Reading the chemistry of a nanobody interface on a bacterial DNA alkylation repair protein

The target is a DNA alkylation repair protein from Bacteroidota, possibly one domain of it, from a family known for removing alkylated bases from DNA. The binder is a nanobody. Its structures were modelled, and every shift in binding described here is a prediction, not a measurement; whether any of these designs really binds is unknown. Residues are numbered sequentially along each chain.

Target sequence: MSTDLSIHAQLQAIKARLQAEASPEAGKSAAYFIPGIQKQYGVRMPVLNEIANLFKSGGLPLADALWIEGSHEEQLLAARIIGKLGRKDPEAVLERIERYSAGINNWAVCDALGMQAIHGIREKYQVELFALAHRLAMAESIWQRRLALVLVQWYTRHTHLVPEIEALVTVLENDEAYYVQKAISWIKRNLSKKK

Starting nanobody, the first reference: QVQLQESGGGLVQAGGSLRLTCALSERTDSIDDLGWFRQPPGKEREFVASLILLNGSTHYTDSVKGRFTISRDNAENTLYLQMNSLKTEDTAVYYCAAEKESESRGIYFADYWGQGTQVTVSS

In silico complex, binder last:
């Protein structure tokens, strides 16, 4: 169904679906729990997950188009669609994550890029993801510095990578930004759970 | 499981000070964040300040920066909010809050809430 449409037609179908599923109550809830949202439809996550599955074949061109539209839900969808590429185009995925990171303004989009967007590449491209994380740790944006930590969160389950995670945490341990410190707390709690 | 009890509210003139206290019923070993929220008359509850227990980092809403200080006494299992240079806009019911687990979402996801203490700032 959606794979036969142009990127523009896919984008218009997604926007129409977002408008149809919009809820003032969902929008108020998101604004409360996610400080920093500047533009949104007010659509619940199960609907966004469904849309991402339906349009996953749109790939990087669709993700780029959604990111440019710039609503909260469109940015979350872009991250999810990128994550559904499997192992396709890992260098292009890494480039998007870094480029998109300059536009992050809240924890939910940050975490979508750091967790969902890397799903297809995290098992094979750990070296590149740690290199990206170290670049982002030096960024002016608090959200780029948070993303550095979220990008390596999945690796807390891999004992041999714990020293590399701890090195990154040390770079940011005195960071004054609240959401950077929350990501450090999250990493430390996961490291302490021992699986 | 964890009970929070606020005290220290009252009536104060603008420019004055109050210190709110929040007693926690048990150790905070399973608590990641502590914080204060407030509900002004006829408005939604809003964030005031938070403290990350792991490293003592604090965060404040812009309207209280420089006037309010969140702090903790580990030995007494107590959270404080020192409120200086009070304004009539600070009139609200103040709530203590605790987040049991942190999954990077922050204190807005607090698991435990106190009953509230009224702060009234008169002109």
């Amino acid at each position: 169904m959606s794979t036969d449409l142009s990127i523009h037609a896919q984008l218009q179908a997604i926007k129409a679906r977002l408008q149809a599923e919009a809820s003032p109550e969902a929008g108020k809830s998101a604004a409360y729990f996610i400080p920093g949202i500047q533009k949104q439809y007010g659509v619940r996550m199960p609907v966004l997950n469904e849309i991402a599955n339906l349009f996953k074949s749109g790939g990087l061109p669709l993700a780029d188009a959604l990111w440019i539209e710039g609503s909260h839900e469109e940015q979350l969808l872009a991250a999810r669609i990128i994550g559904k590429l499997g192992r396709k185009d890992p260098e292009a995925v890494l480039e998007r994550i870094e480029r998109y990171s300059a536009g992050i303004n809240n924890w939910a989009v940050c975490d979508a890029l750091g967790m969902q967007a890397i799903h297809g590449i995290r098992e094979k491209y750990q070296v590149e993801l740690f290199a990206l994380a170290h670049r982002l740790a030096m960024a002016e944006s608090i959200w780029q510095r948070r993303l550095a930590l979220v990008l390596v969160q999945w690796y807390t389950r891999h004992t041999h990578l714990v020293p590399e995670i701890e090195a990154l945490v040390t770079v940011l341990e005195n960071d004054e930004a609240y959401y950077v410190q929350k990501a450090i707390s999250w990493i430390k709690r996961n490291l302490s759970k021992k699986k | 499981q964890v009970q929070l009890q606020e005290s220290g509210g009252g009536l104060v003139q603008a420019g004055g000070s109050l210190r709110l206290t929040c007693a926690l019923s048990e150790r905070t070993d399973s608590i990641d964040d502590l914080g204060w929220f407030r509900q002004p008359p006829g408005k939604e509850r809003e964030f005031v300040a938070s403290l990350i227990l792991l490293n003592g980092s604090t965060h404040y809403t812009d309207s209280v920066k420089g006037r309010f200080t969140i702090s903790r006494d580990n030995a007494e299992n107590t959270l404080y909010l020192q409120m200086n240079s009070l304004k009539t806009e600070d009139t609200a019911v103040y709530y203590c809050a605790a987040e049991k687990e942190s999954e990077s979402r922050g204190i807005y996801f607090a698991d435990y809430w106190g009953q509230g203490t009224q702060v009234t700032v008169s002109s």

The target's site is mostly helical and combines two kinds of surface. One is aromatic: Y32, F33, W107, Y178, Y179 and W186. The other is basic, with K28, R146, K182, K188 and R189. The starting nanobody met the basic side with acids, pairing D32 (CDR1) with R189, and both D33 (CDR1) and E99 (CDR3) with K182. On the aromatic side, its Y108 packed against Y32, F33 and P35, and its F109 against F33 and W107, both from CDR3. In CDR2, I52, L54, N55 and H59 covered the helix around Y178 to K188.

Each variant below was compared with the reference of the moment, and a mutation was carried forward only when its variant became the new reference.

1. E99→Y. This CDR3 glutamate formed a salt bridge with the target's K182. The variant is expected to be a much weaker binder, so E99 stayed. The model gave no trustworthy placement for the new tyrosine, which leaves no contacts to read. The likely reason is charge: tyrosine is neutral and cannot replace a salt bridge to lysine.

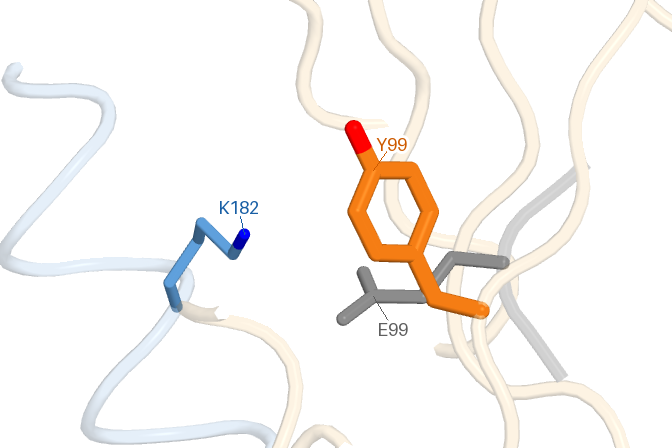
Close-up of E99→Y, with the old side chain in gray, the new one in orange and the target's K182 in blue. Only one of the repeated predictions is pictured each time, with dashes for its possible hydrogen bonds; some don't hold up in repeat predictions, and the text doesn't count them.

2. N55→Q. N55, in CDR2, hydrogen-bonded to the target's Q181. Predicted affinity rose, and Q55 was carried into the new reference. The glutamine kept a hydrogen bond to Q181, added one to that residue's backbone, and packed against I184 and S185. Its extra length probably let it reach more of the helix while staying polar.

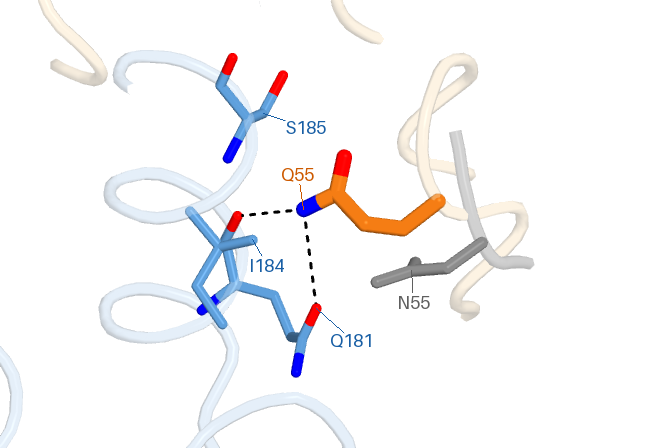
Close-up of N55→Q with the target's Q181, I184 and S185.

3. G106→W. G106, in CDR3, made only marginal contact with the target's Y178, Y179 and K182. Predicted binding was far weaker, and the reference kept its glycine. No reliable pose emerged for the tryptophan. Size is the plausible problem, since the largest side chain was replacing none at all at a spot already close to the target.

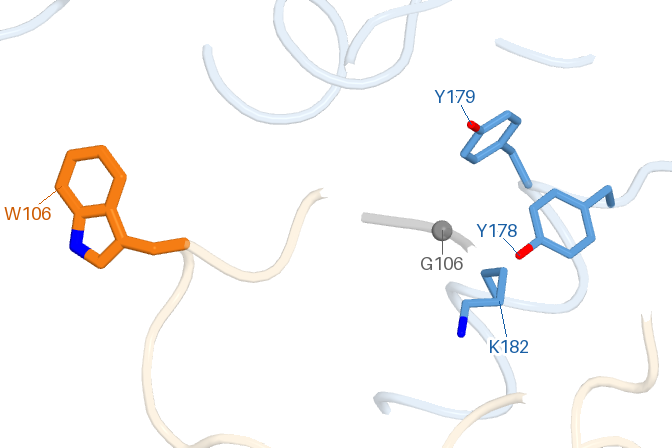
Close-up of G106→W, the variant laid onto the earlier design's pose, with the target's Y178, Y179 and K182.

4. G106→P. The same glycine, with the same marginal contacts, was changed to proline. The variant is expected to be a stronger binder, and P106 joined the reference. The proline packed against W107, Y178 and Y179. Elsewhere, the binder's E44 gained a salt bridge with K28, and the backbone of R105 a hydrogen bond to K182, while E103 lost its packing on W186. A compact, nonpolar ring probably suits this aromatic pocket.

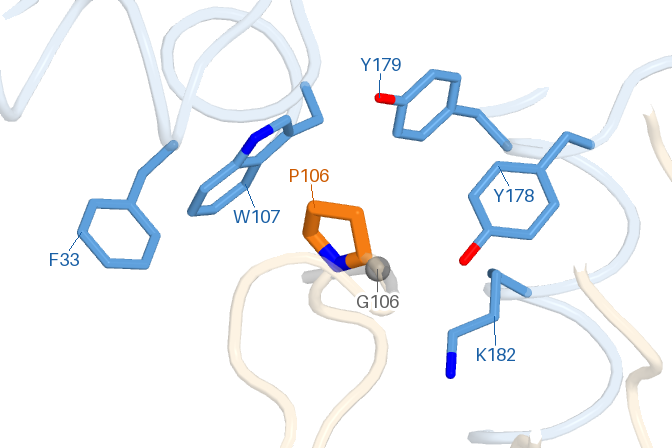
Close-up of G106→P with the target's F33, W107, Y178, Y179 and K182.

5. D33→Y. D33, in CDR1, hydrogen-bonded to Y178 and formed a salt bridge with K182. The mutation is predicted to diminish binding severely, so D33 was retained. Tyrosine could not be placed with confidence. It can hydrogen-bond but carries no negative charge, so the lost pairing with K182 is the likeliest cost.

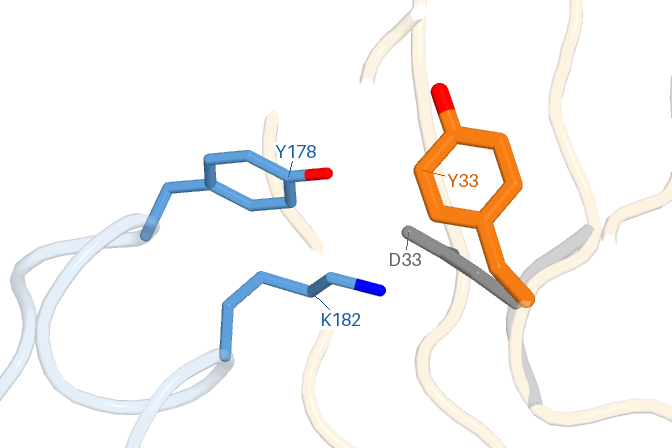
Close-up of D33→Y, the variant laid onto the earlier design's pose, with the target's Y178 and K182.

6. D33→Y with Y108→W. D33 had the contacts just described, and Y108, in CDR3, packed against Y32, F33 and P35. The pair is computed to be strongly unfavorable, and neither mutation was kept. Neither new side chain had a dependable position. Because D33→Y had already brought a large predicted loss by itself, this variant says little about tryptophan at 108.

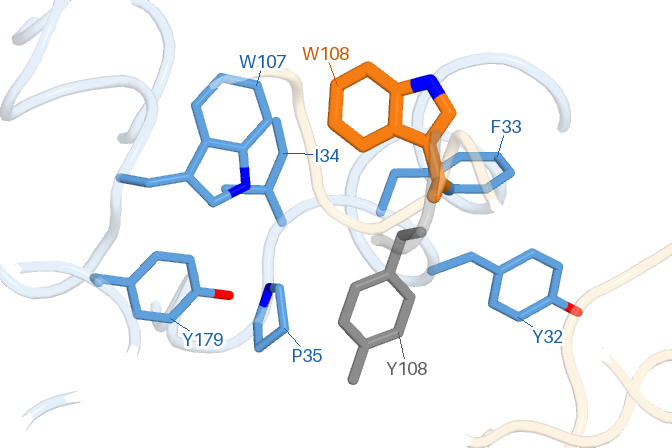
Close-up of Y108→W with the target's Y32, F33, I34, P35, W107 and Y179.

7. E101→A with Y108→P. E101, in CDR3, packed against R189 and formed a salt bridge with it; Y108 packed against Y32, F33 and P35. Predicted affinity fell sharply, and the reference was unchanged. The model was again too unsure to show new contacts. One mutation removed a charge facing an arginine and the other an aromatic ring facing aromatic residues. Either could have been costly, and the variant does not separate them.

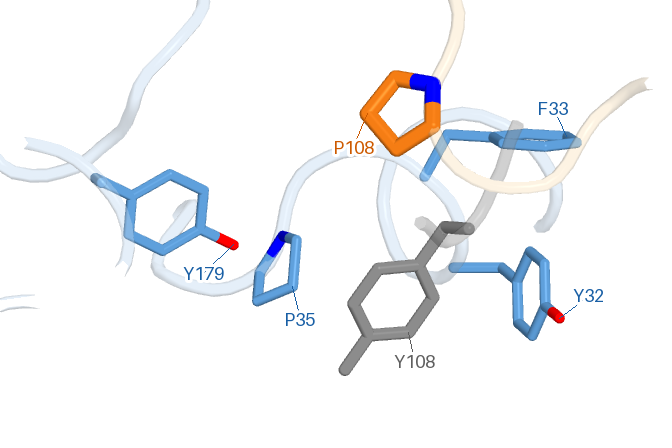
Close-up of Y108→P, the variant laid onto the earlier design's pose, with the target's Y32, F33, P35 and Y179.

8. E103→N with Y108→R. E103, in CDR3, only grazed W186, whereas Y108 held its aromatic packing. Predicted binding was essentially level, and the reference stood. N103 packed against W186, hydrogen-bonded to R189 and made a backbone hydrogen bond to R146. R108 gave up the packing for a hydrogen bond to the backbone of Y32, while E44 lost its salt bridge with K28 and D32 its contacts with S185 and R189. Gains and losses may have roughly cancelled.

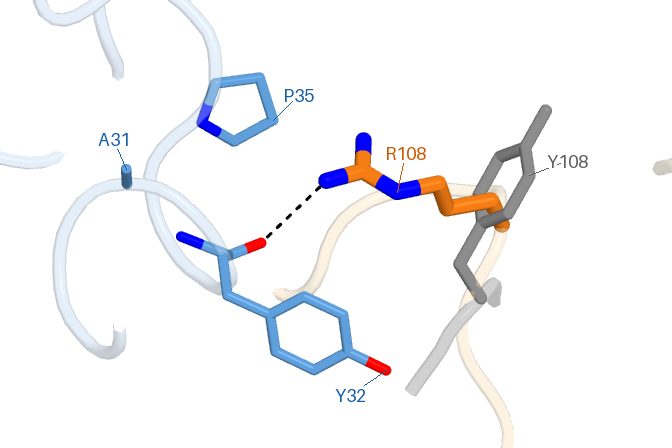
Close-up of Y108→R, the old binder laid onto the new pose, with the target's A31, Y32 and P35.

9. D33→V. D33 still bonded to Y178 and paired with K182. The variant is expected to be a far weaker binder, and the aspartate remained. Valine had no confident placement. It is nonpolar, so it could supply neither the hydrogen bond nor the charge, which fits the earlier result with tyrosine.

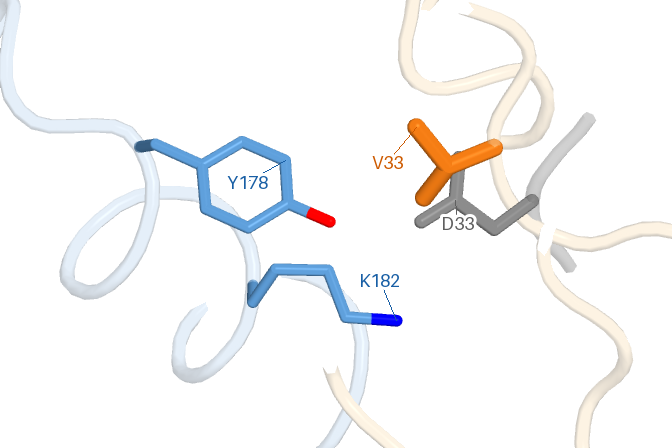
Close-up of D33→V with the target's Y178 and K182.

10. T58→P. T58, in CDR2, had no lasting contact with the target. Predicted affinity was practically unchanged, and T58 stayed. The proline made no steady contact either, although E103 regained packing on W186. A position this detached from the target probably has little direct influence on binding.

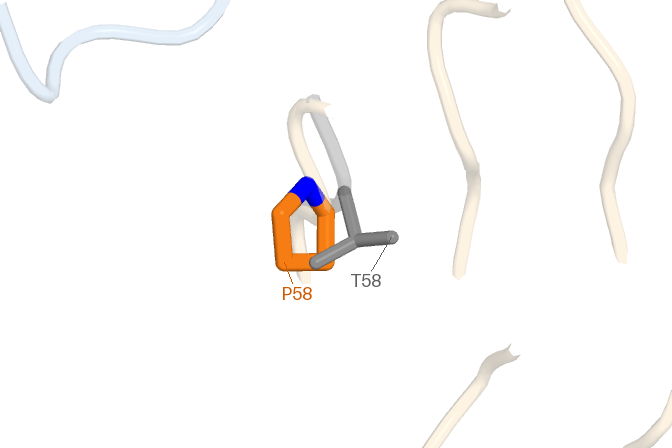
Close-up of T58→P, where no target residue is close enough to be drawn.

11. D33→E with Y108→P. D33 served Y178 and K182, and Y108 served Y32, F33 and P35. The pair is computed to be unfavorable, though less drastically than the earlier failures at these positions, and the reference was kept. E33 preserved both the hydrogen bond and the salt bridge and also packed against Y178. P108 packed against W107, Y178 and Y179 instead of its former partners. Losing the tyrosine's aromatic packing is the likelier cost, but the variant does not prove it.

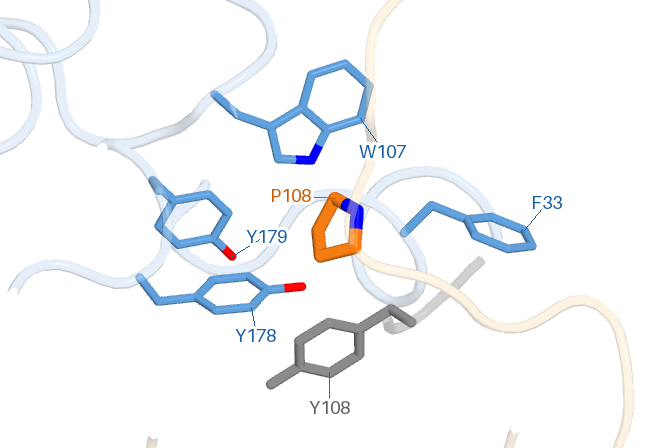
Close-up of Y108→P, the old binder laid onto the new pose, with the target's F33, W107, Y178 and Y179.

12. D33→E with E103→G. D33 had its usual two partners, and E103 barely met W186. Predicted binding was much stronger, and both mutations entered the reference. E33 again kept the hydrogen bond to Y178 and the salt bridge with K182, adding packing on Y178. G103 made only slight contact with K182 and W186. Q55 gained contacts with K188, and S102 a hydrogen bond to K182, while D32 lost several contacts. The longer acid may have helped, but the gain cannot be divided between the two mutations, and the contacts do not fully explain its size.

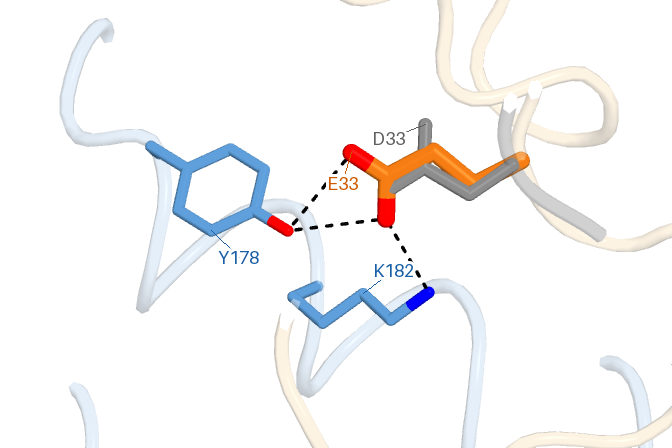
Close-up of D33→E with the target's Y178 and K182.

13. R105→P with F109→M. In CDR3, R105 touched K182 only lightly, and F109 packed against F33 and W107. The variant is predicted to bind about as well as the reference, which did not change. P105 packed against W107 and made a backbone hydrogen bond to K182, while M109 kept both of the phenylalanine's partners. Methionine is also large and nonpolar, which probably explains why that packing survived.

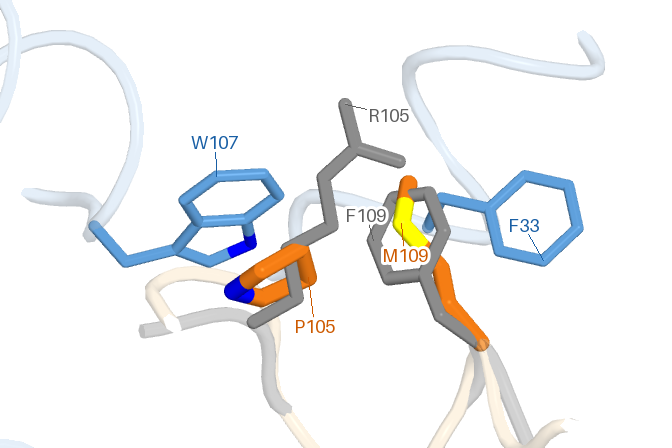
Close-up of R105→P and F109→M with the target's F33 and W107.

14. I31→L. I31, in CDR1, just reached R189. Predicted affinity barely moved, and I31 was retained. The leucine had the same faint contact. The two side chains are similar in size and equally nonpolar, so a neutral result is unsurprising.

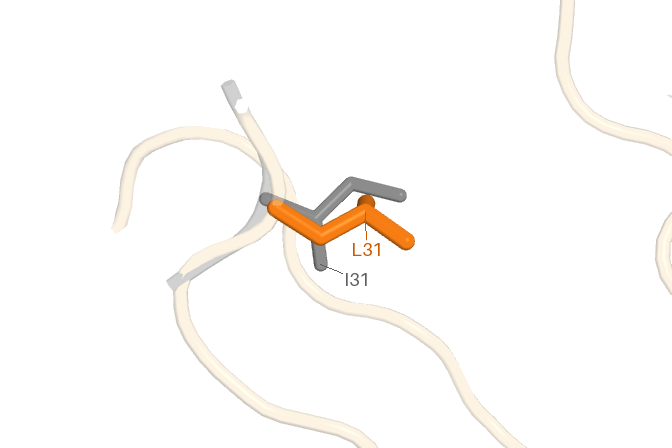
Close-up of I31→L, where no target residue is close enough to be drawn.

15. I31→K with S50→A. I31 had its faint contact with R189, and S50, in CDR2, a similarly faint one with Y178. Together the mutations are predicted to boost binding, and both were adopted. K31 had no steady contact, and A50 still only brushed Y178. Elsewhere, L54 packed against S185 and E101 against R189, while S102 and S104 lost hydrogen bonds to K182 and D111. These mixed changes do not clearly explain the gain, nor which mutation produced it.

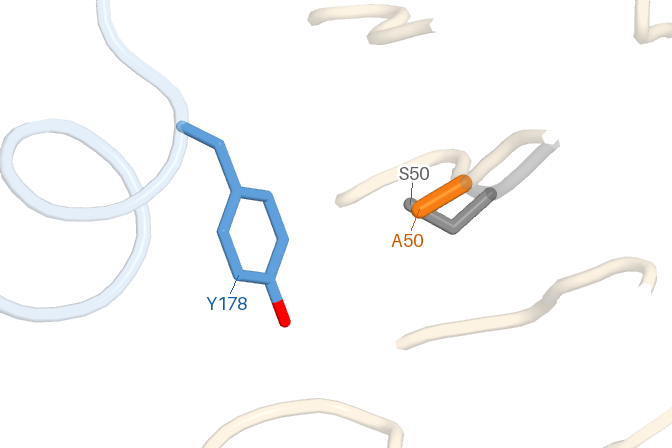
Close-up of S50→A with the target's Y178.

The last reference was the best design overall, and it is expected to be a far stronger binder than the starting nanobody. It carried I31→K, D33→E, S50→A, N55→Q, E103→G and G106→P.

Final nanobody: QVQLQESGGGLVQAGGSLRLTCALSERTDSKDELGWFRQPPGKEREFVAALILLQGSTHYTDSVKGRFTISRDNAENTLYLQMNSLKTEDTAVYYCAAEKESGSRPIYFADYWGQGTQVTVSS

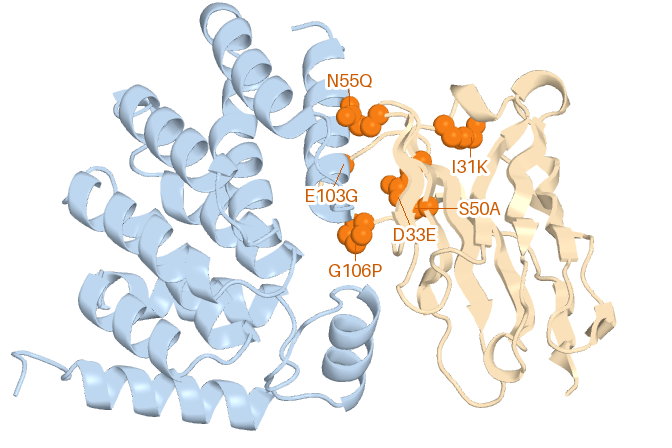
The whole final complex, with the target in pale blue, the binder in pale orange and the side chains that differ from the start as orange spheres.

What this target wants, as far as the predictions go, is acids for its basic residues and compact or aromatic nonpolar groups for its aromatic ones. Binder positions 33 and 99 carried the charge pairing with K182. The predictions favor an acid at both: tyrosine failed at each, valine failed at 33, and glutamate at 33 kept the aspartate's contacts, though it was never tested alone. D32 and E101 faced R189, so keeping them acidic is sensible, but E101 was changed only alongside Y108.

Position 55 favored a polar side chain long enough to work along the helix at Q181, as glutamine did. Position 106 favored proline against W107, Y178 and Y179, and tryptophan there is best avoided. At 108, tyrosine remains the safer choice for packing on Y32, F33 and P35. Both variants with proline there were predicted to be weaker, while arginine, paired with E103→N, was neutral; none of these was tested alone. Position 109 favored a large nonpolar side chain, with methionine tolerated alongside R105→P.

Positions 31 and 58, at the edge of the interface or beyond it, accepted conservative or noncontacting changes. The gains that came with E103→G and with the I31→K and S50→A pair are worth keeping together, since their separate effects are unknown.